Designing a minibinder against a DUF3006 protein, swap by swap

The target is a DUF3006 domain-containing protein from Bacillota, possibly just one domain of it, and the binder is a 92-residue miniprotein.

Target sequence: MHTGIIDRFENRFAIIEYKDGSTKVMKKTRLPSDAQIGDQLFFHDDHSITIDTMGTAQLKKEIDTLADDLFEE

Starting design: MSELSESKISFKEFLKDLEENYKLNEDSEVLIDLEPEKDGIYITFYIFEKGKPVPVQRMVVPPSADLKILKKVLRDSFRFLFKVGRVIIEVQ

In silico complex, binder last:
Amino acid sequence: MHTGIIDRFENRFAIIEYKDGSTKVMKKTRLPSDAQIGDQLFFHDDHSITIDTMGTAQLKKEIDTLADDLFEE
Amino acid sequence: MSELSESKISFKEFLKDLEENYKLNEDSEVLIDLEPEKDGIYITFYIFEKGKPVPVQRMVVPPSADLKILKKVLRDSFRFLFKVGRVIIEVQ
């Protein structure tokens, strides 16, 4: 099992970014129907894909902290 | 005049102002120009309107800011808050 984040949608495809900065393209129909840009995904060993709701929230908090540091807020 | 350009507005205040004044969505496109200089990294935010980039805010961060982290924060902030994936970041 590994994780990635939805970067964007292009036509019938989704662009997924992994933690190492690499990207992968896959069909939107592979994703949960409620998946949105910015969602972190679990890629399970059985090839199923689910939304990591807690991981998504943690990423948002990490970005808020980094932004505060960069902009000295 | 918009207090977004040369004002003391914080990054979070700018994002809130964008949320209130623009209908950004997954079909929207954002351009962000980064200009590293001796006294800071200057940031200009553009929103595309009718296919043309329109400047909406300028900001600056310290020159010591990590450019890779800055790009990540800018891209992810638009991704999470506005569901905008088409974020083009250019470094001058």

The starting design lays its second helix along a helix of the target, with binder I69, L70 and V73 against a nonpolar patch made of target L66, A67 and L70. Binder F11, I43, M59 and V61 gather around target F71. Further along, binder F80 lies against target G38, L59, K60 and I63, and binder R79 forms salt bridges with D7 and E17 on the target's strands.

All structures here are models, and every effect on binding is computed rather than measured. Swaps always refer to binder residues. Each mutant is made from, and compared with, the working design, meaning the best one so far.

1. I69→Y has a strongly negative predicted effect. The isoleucine, in the binder's second helix, rests on target L70, whereas the tyrosine mutant cannot be placed reliably on the target. A long ring with a polar tip may be a poor fit for this nonpolar spot, but there are no trustworthy new contacts to check that against.

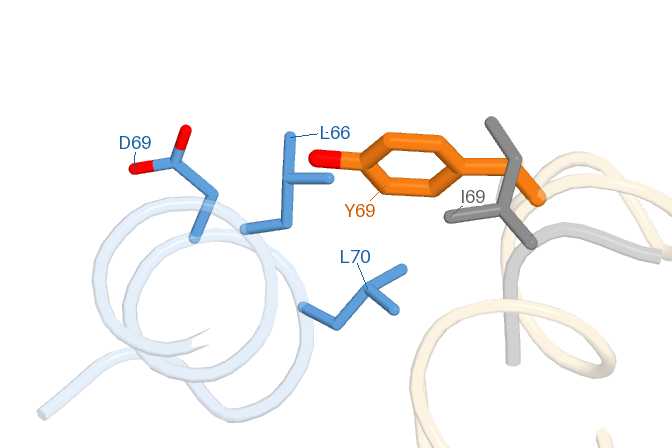
I69→Y near target L66, D69 and L70, with the old side chain in gray, the new one in orange and the target's residues in blue. Only one of the repeated predictions is pictured each time, with dashes for its possible hydrogen bonds; the discussion ignores those that don't recur across predictions.

2. For D76→G, the predicted effect is positive. The aspartate in the second helix presses against target I63, which glycine only grazes. Taking a charge off a hydrophobic surface plausibly helps. Elsewhere, binder K83 no longer sits close to the like charge of target K60 and instead lies against target I37, hydrogen-bonding to its backbone, while binder R86 gains a salt bridge to target E10. This mutant becomes the working design.

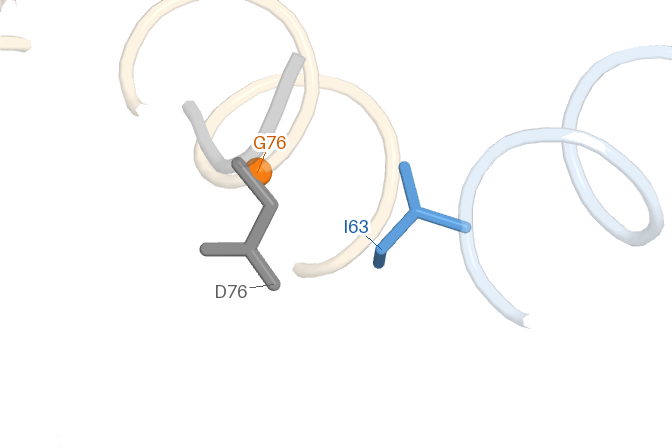
D76→G beside target I63.

3. V73→I/S77→I comes out negative in the prediction. In the second helix, I73 keeps valine's contacts with target L66, A67 and L70, and I77 leans on target I63, which serine hardly reached. Binder V61 gains target L70, but binder F11 loses target A67 and binder M59 loses target F71. The added bulk may disturb the neighboring packing, though the blame cannot be assigned to either swap.

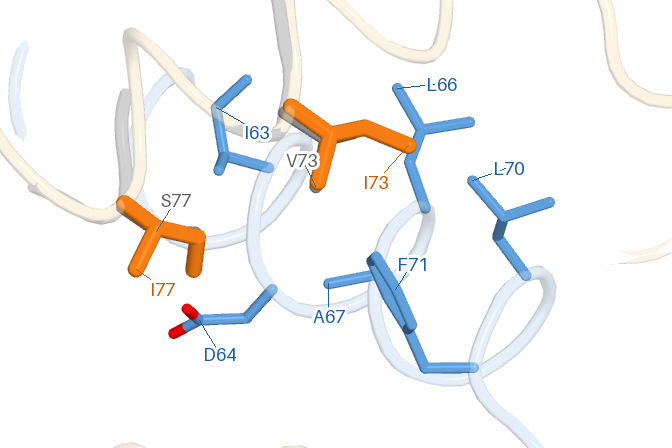
V73→I/S77→I with target I63, L66, A67, L70 and F71.

4. With L74→Q/F80→Y, the predicted effect is heavily negative. Both sit in the second helix, where L74 skims target F71 and F80 lies against target G38, L59 and K60. The mutant yields no dependable binding pose. Each swap adds a polar group to a nonpolar side chain, and either could be responsible.

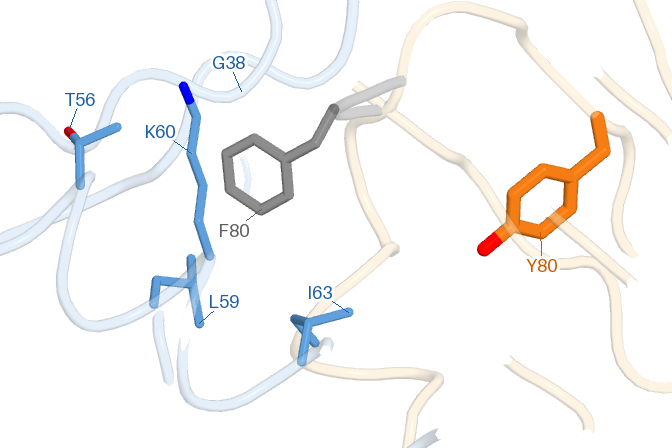
F80→Y, laid onto the working design's pose, near target G38, L59, K60 and I63.

5. V73→L produces a large negative effect on predicted binding. Leucine retains valine's contacts with target L66, A67 and L70 and also reaches target I63 and F71. Touching more residues does not guarantee a better fit. The likely reading is that valine already fills the space between the helices and a bigger side chain crowds it.

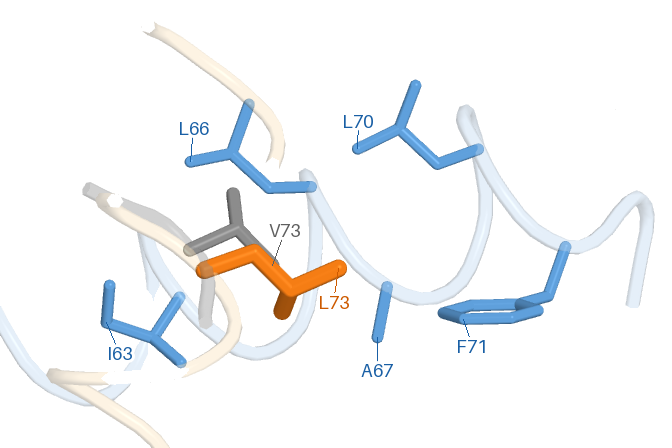
V73→L among target I63, L66, A67, L70 and F71.

6. The prediction for M59→L/V61→E is sharply negative. Both original residues project from the binder's third strand onto target F71, and the mutant has no convincing pose. Burying a carboxylate against an aromatic ring would be costly, which makes glutamate a reasonable suspect, but the leucine's effect is not tested separately.

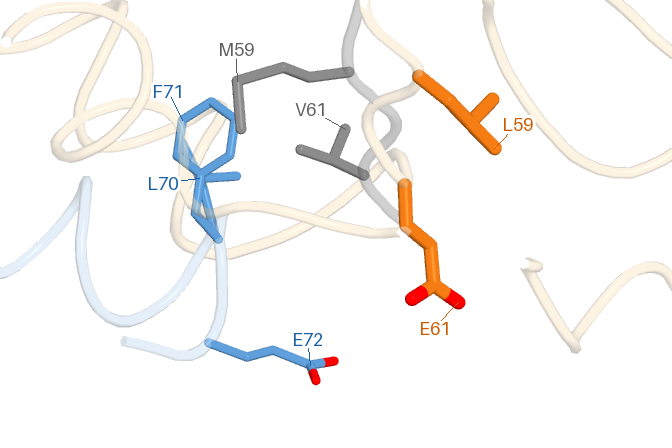
M59→L/V61→E, laid onto the working design's pose, near target L70, F71 and E72.

7. K12→I/K72→H also has a strongly negative predicted effect. K12, in the binder's first helix, forms a salt bridge with target D68 and a backbone hydrogen bond to target E73, while isoleucine holds no lasting contact. In the second helix, H72 sits against target I63, which the lysine only brushed. Losing a charge pair with this acidic stretch may outweigh that extra packing, although the histidine could contribute too.

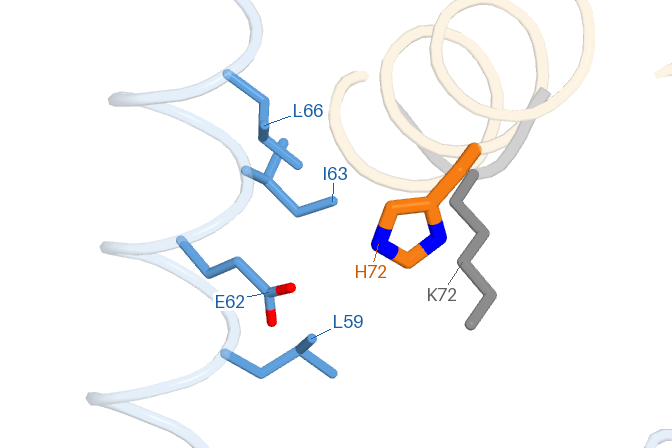
K72→H near target L59, E62, I63 and L66.

8. F80→W takes the prediction far in the negative direction. Tryptophan keeps phenylalanine's contacts with target G38, L59 and K60 and adds target I63. The contacts alone do not explain the drop. Perhaps the double ring is too bulky for this spot, where the target's helix meets its strands.

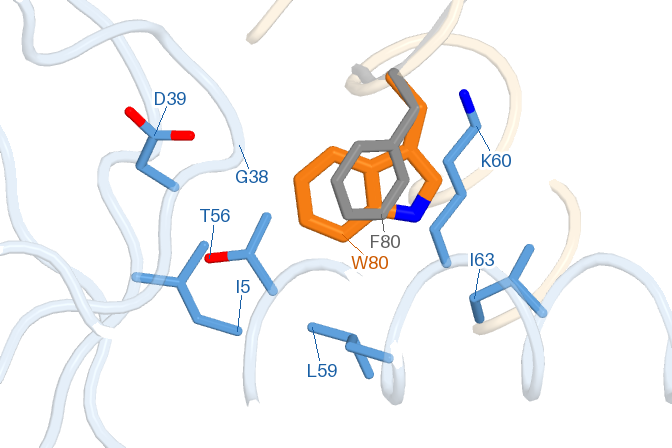
F80→W with target G38, D39, L59, K60 and I63.

9. For I69→M/K83→T, the computed effect is large and negative. Methionine touches target L66, just as isoleucine does in the working design. In the loop after the second helix, threonine still lies against target I37 but lacks lysine's hydrogen bond to its backbone. A short side chain probably cannot reach that far, though the more flexible methionine may also carry a cost.

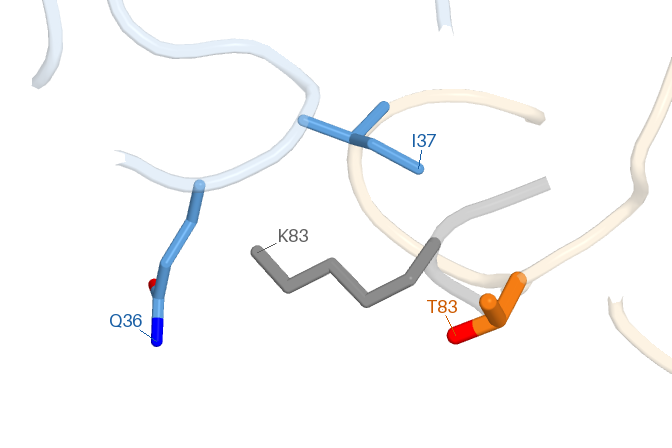
K83→T beside target Q36 and I37.

10. K12→D/E26→D is predicted to have a severely negative effect. K12 pairs with target D68, and E26, in a binder loop, only grazes target F9 and I37. No reliable pose emerges for the mutant. Aspartate at 12 would be expected to turn attraction into repulsion, which fits mutant 7, but both mutants that remove this lysine carry a second swap.

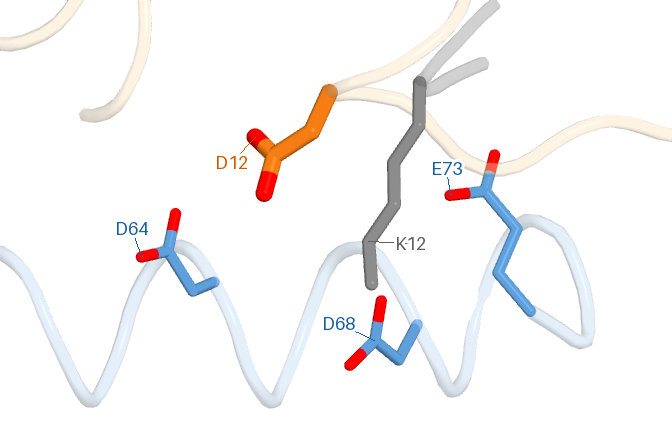
K12→D, laid onto the working design's pose, near target D64, D68 and E73.

11. The predicted effect of A65→H/R86→W, both in loops, is negative. Histidine packs against target L70 and hydrogen-bonds to its backbone, where alanine scarcely made contact. Tryptophan lies on target R8 and E10, removing arginine's like-charge approach to R8 but also its salt bridge to E10. Binder L74 gains target F71, while binder L70 loses target L70 and binder K83 lets go of target I37. The new contacts apparently do not repay those losses.

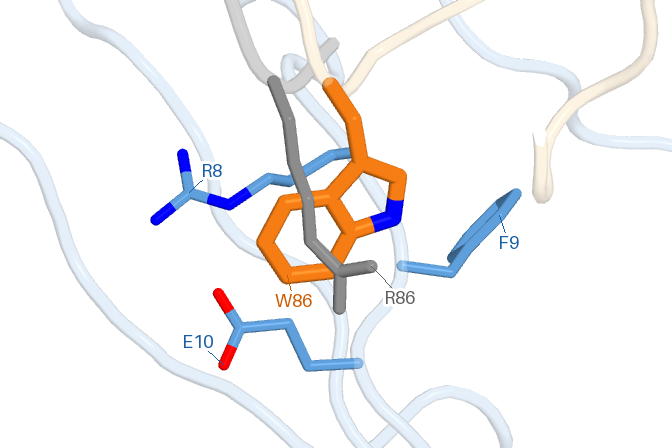
R86→W with target R8, F9 and E10.

12. R79→Y has a markedly negative effect in the model. From the second helix, arginine lies across target I5, I37 and G38 and forms salt bridges with target D7 and E17. Tyrosine merely brushes I37. Binder K83 also loses its hold on I37, although binder V61 picks up target L70. A neutral ring seems a poor substitute for a long, positively charged side chain facing these acids.

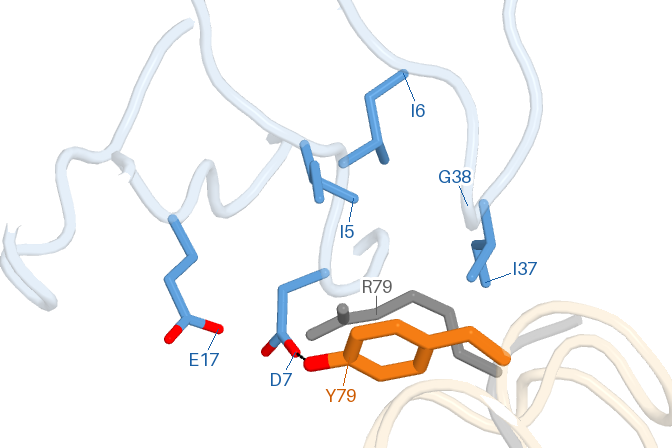
R79→Y near target I5, D7, E17, I37 and G38.

13. With V73→I/R75→E, the prediction is again deeply negative. I73 contacts the same target residues as valine, namely L66, A67 and L70. R75, also in the second helix, lightly touches target D7 and E17, whereas glutamate makes no stable contact, and binder K83 stops packing against target I37. Repulsion from the acids and crowding at 73 are both plausible causes.

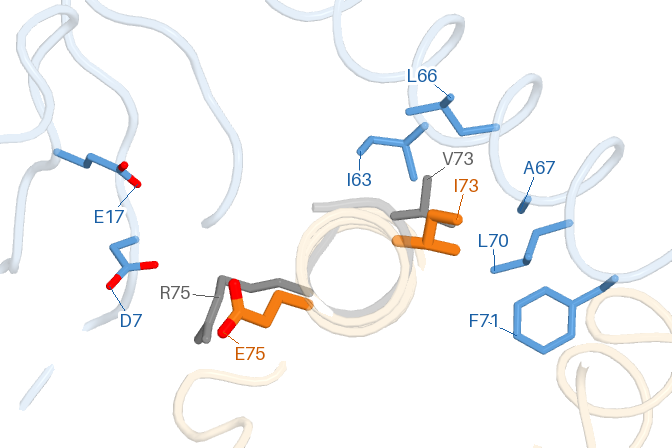
V73→I/R75→E with target D7, E17, L66, A67 and L70.

14. F80→Q/K83→R gives a positive predicted effect. Glutamine gives up phenylalanine's contacts with target G38 and L59, keeps target K60 and gains target I63. Arginine preserves lysine's packing and backbone hydrogen bond at target I37, and adds packing and a hydrogen bond with target Q36. Binder K72 also settles against target L66. Arginine's broad, hydrogen-bonding tip and a slimmer residue at 80 may both help, so the credit goes to the pair. Both are carried into the new working design.

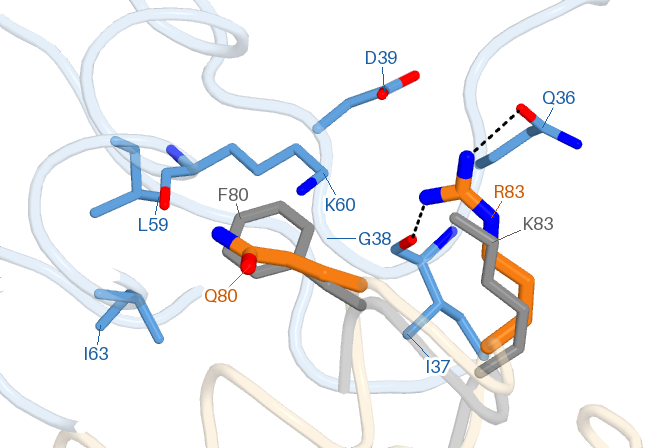
F80→Q/K83→R with target Q36, I37, G38, L59, K60 and I63.

15. A65→G/R86→Q is negative for predicted binding. Alanine and glycine alike only skim target L70. The visible change is at 86, where arginine has a salt bridge to target E10 and a hydrogen bond to the backbone of target F9, while glutamine just grazes target R8. Losing those bonds is the likelier cause, though glycine could also loosen its loop.

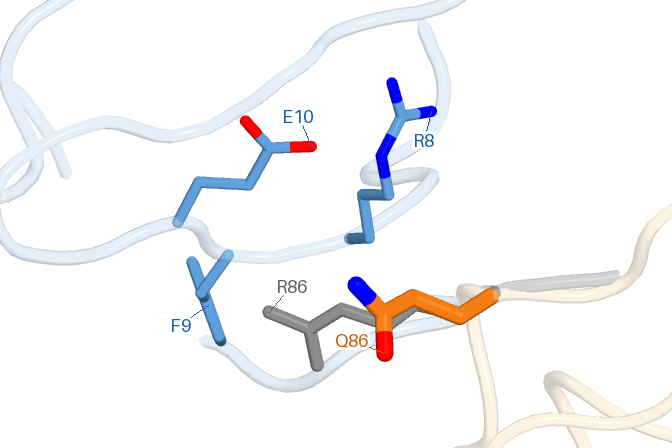
R86→Q near target R8, F9 and E10.

16. For R79→G, the predicted effect is very negative. The salt bridges to target D7 and E17 vanish, leaving only a faint contact with target I37, and the binder shifts on the target. Binder R75 takes up a salt bridge with D7, but binder Q80, R83 and R86 lose their packing on target I63, packing on I37 and salt bridge to E10, respectively. Together with mutant 12, this suggests that R79 anchors this whole end of the interface.

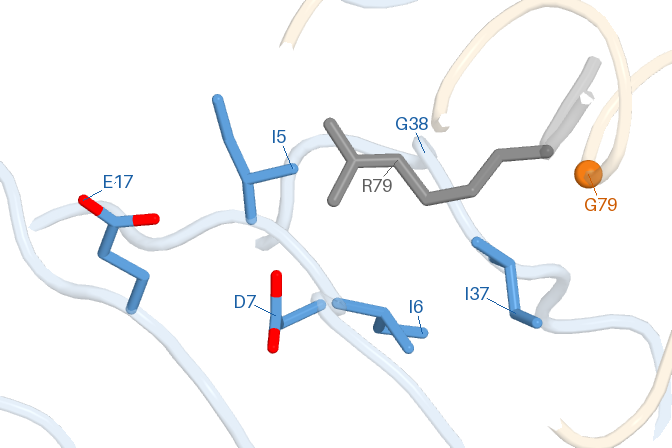
R79→G near target D7, E17, I37 and G38.

17. The predicted effect of K38→E is essentially neutral. Neither side chain makes lasting contact with the target from this binder loop, which probably explains why even a charge reversal matters so little. The working design keeps its lysine.

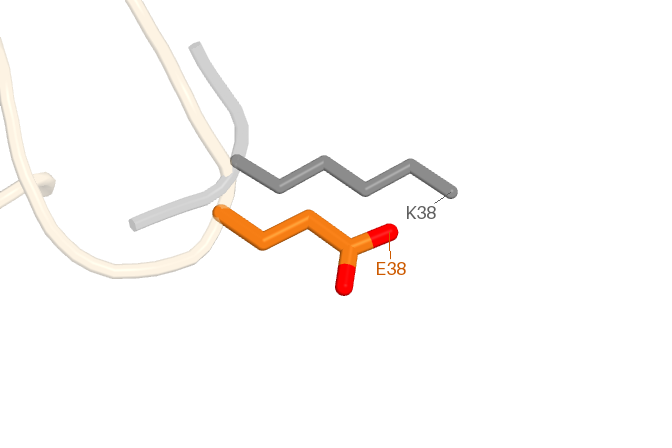
K38→E, with no target residue close enough to be drawn.

18. F11→L has a negative effect on the computed interface. From the first helix, phenylalanine covers both target A67 and F71, while leucine reaches only F71. Leucine is still hydrophobic, so the loss probably reflects its smaller size and the missing flat ring.

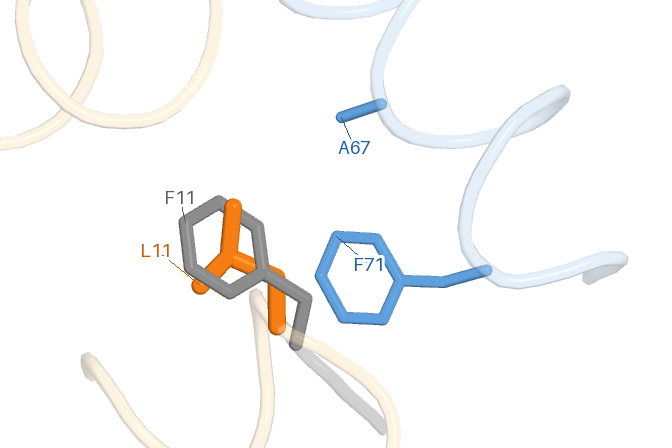
F11→L beside target A67 and F71.

19. Q80→M/G85→K turns out negative in the prediction. Methionine keeps target K60 but trades glutamine's contact with target I63 for target T56 and L59. In the following loop, glycine sits lightly against target D7, R8 and I37, whereas lysine brushes only R8, and binder R86 loses its salt bridge to target E10. Lysine may reshape the loop or be repelled by R8, but its effect cannot be separated from methionine's.

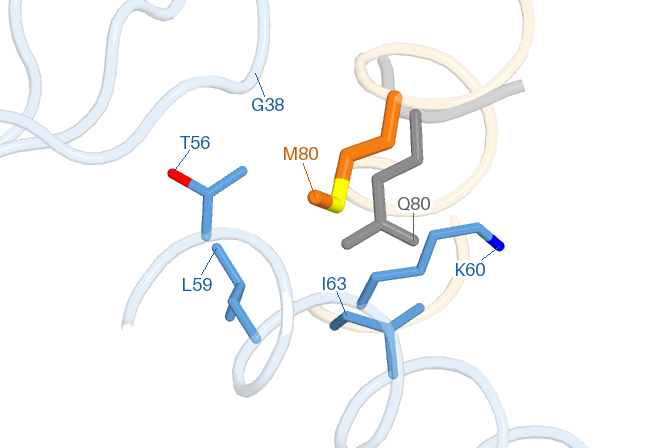
Q80→M near target T56, L59, K60 and I63.

The best design overall is mutant 14, which carries D76→G/F80→Q/K83→R relative to the start. Its predicted binding is far better than the starting design's, and its interface is modelled with confidence.

Final design: MSELSESKISFKEFLKDLEENYKLNEDSEVLIDLEPEKDGIYITFYIFEKGKPVPVQRMVVPPSADLKILKKVLRGSFRQLFRVGRVIIEVQ

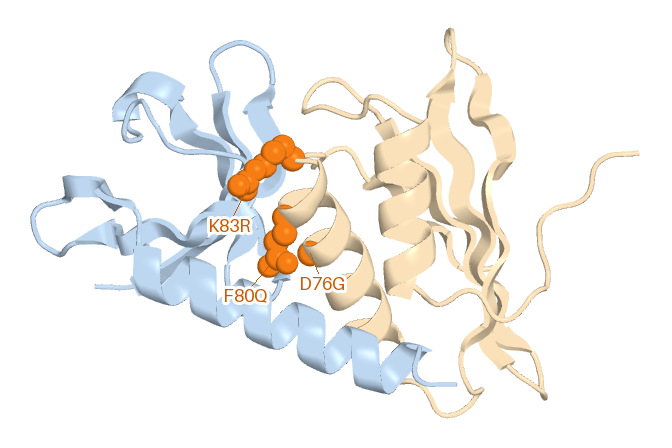
The whole final complex, with the target in pale blue, the binder in pale orange and the side chains that differ from the start as orange spheres.

Along the target's helix, the predictions favor a snug hydrophobic surface. Binder F11, I43, M59 and V61 surround target F71, with phenylalanine preferred over leucine at 11. Binder I69, L70 and V73 cover the patch at target L66, A67 and L70. Near target I63, glycine is favored over aspartate at binder position 76.

On the target's strands and the adjoining loop, the predictions favor long, positively charged side chains. Binder R79, facing target D7 and E17, has the clearest support. Binder R83 hydrogen-bonds to target Q36 and the I37 backbone, though it is tested only together with Q80, and binder R86 pairs with target E10. Binder K72 forms a salt bridge with target E62 in the final model, and K12 also looks worth keeping. The evidence for positions 12, 72 and 86 comes from paired swaps.

The predictions argue against tyrosine at binder position 69, enlarging V73, tryptophan at 80 and removing R79. Less directly, they argue against placing acids beside target F71 or opposite the target's own acidic residues. Extra bulk tends to fare poorly here even when it adds contacts, so the models favor side chains that fit the available space and complement the nearby charges.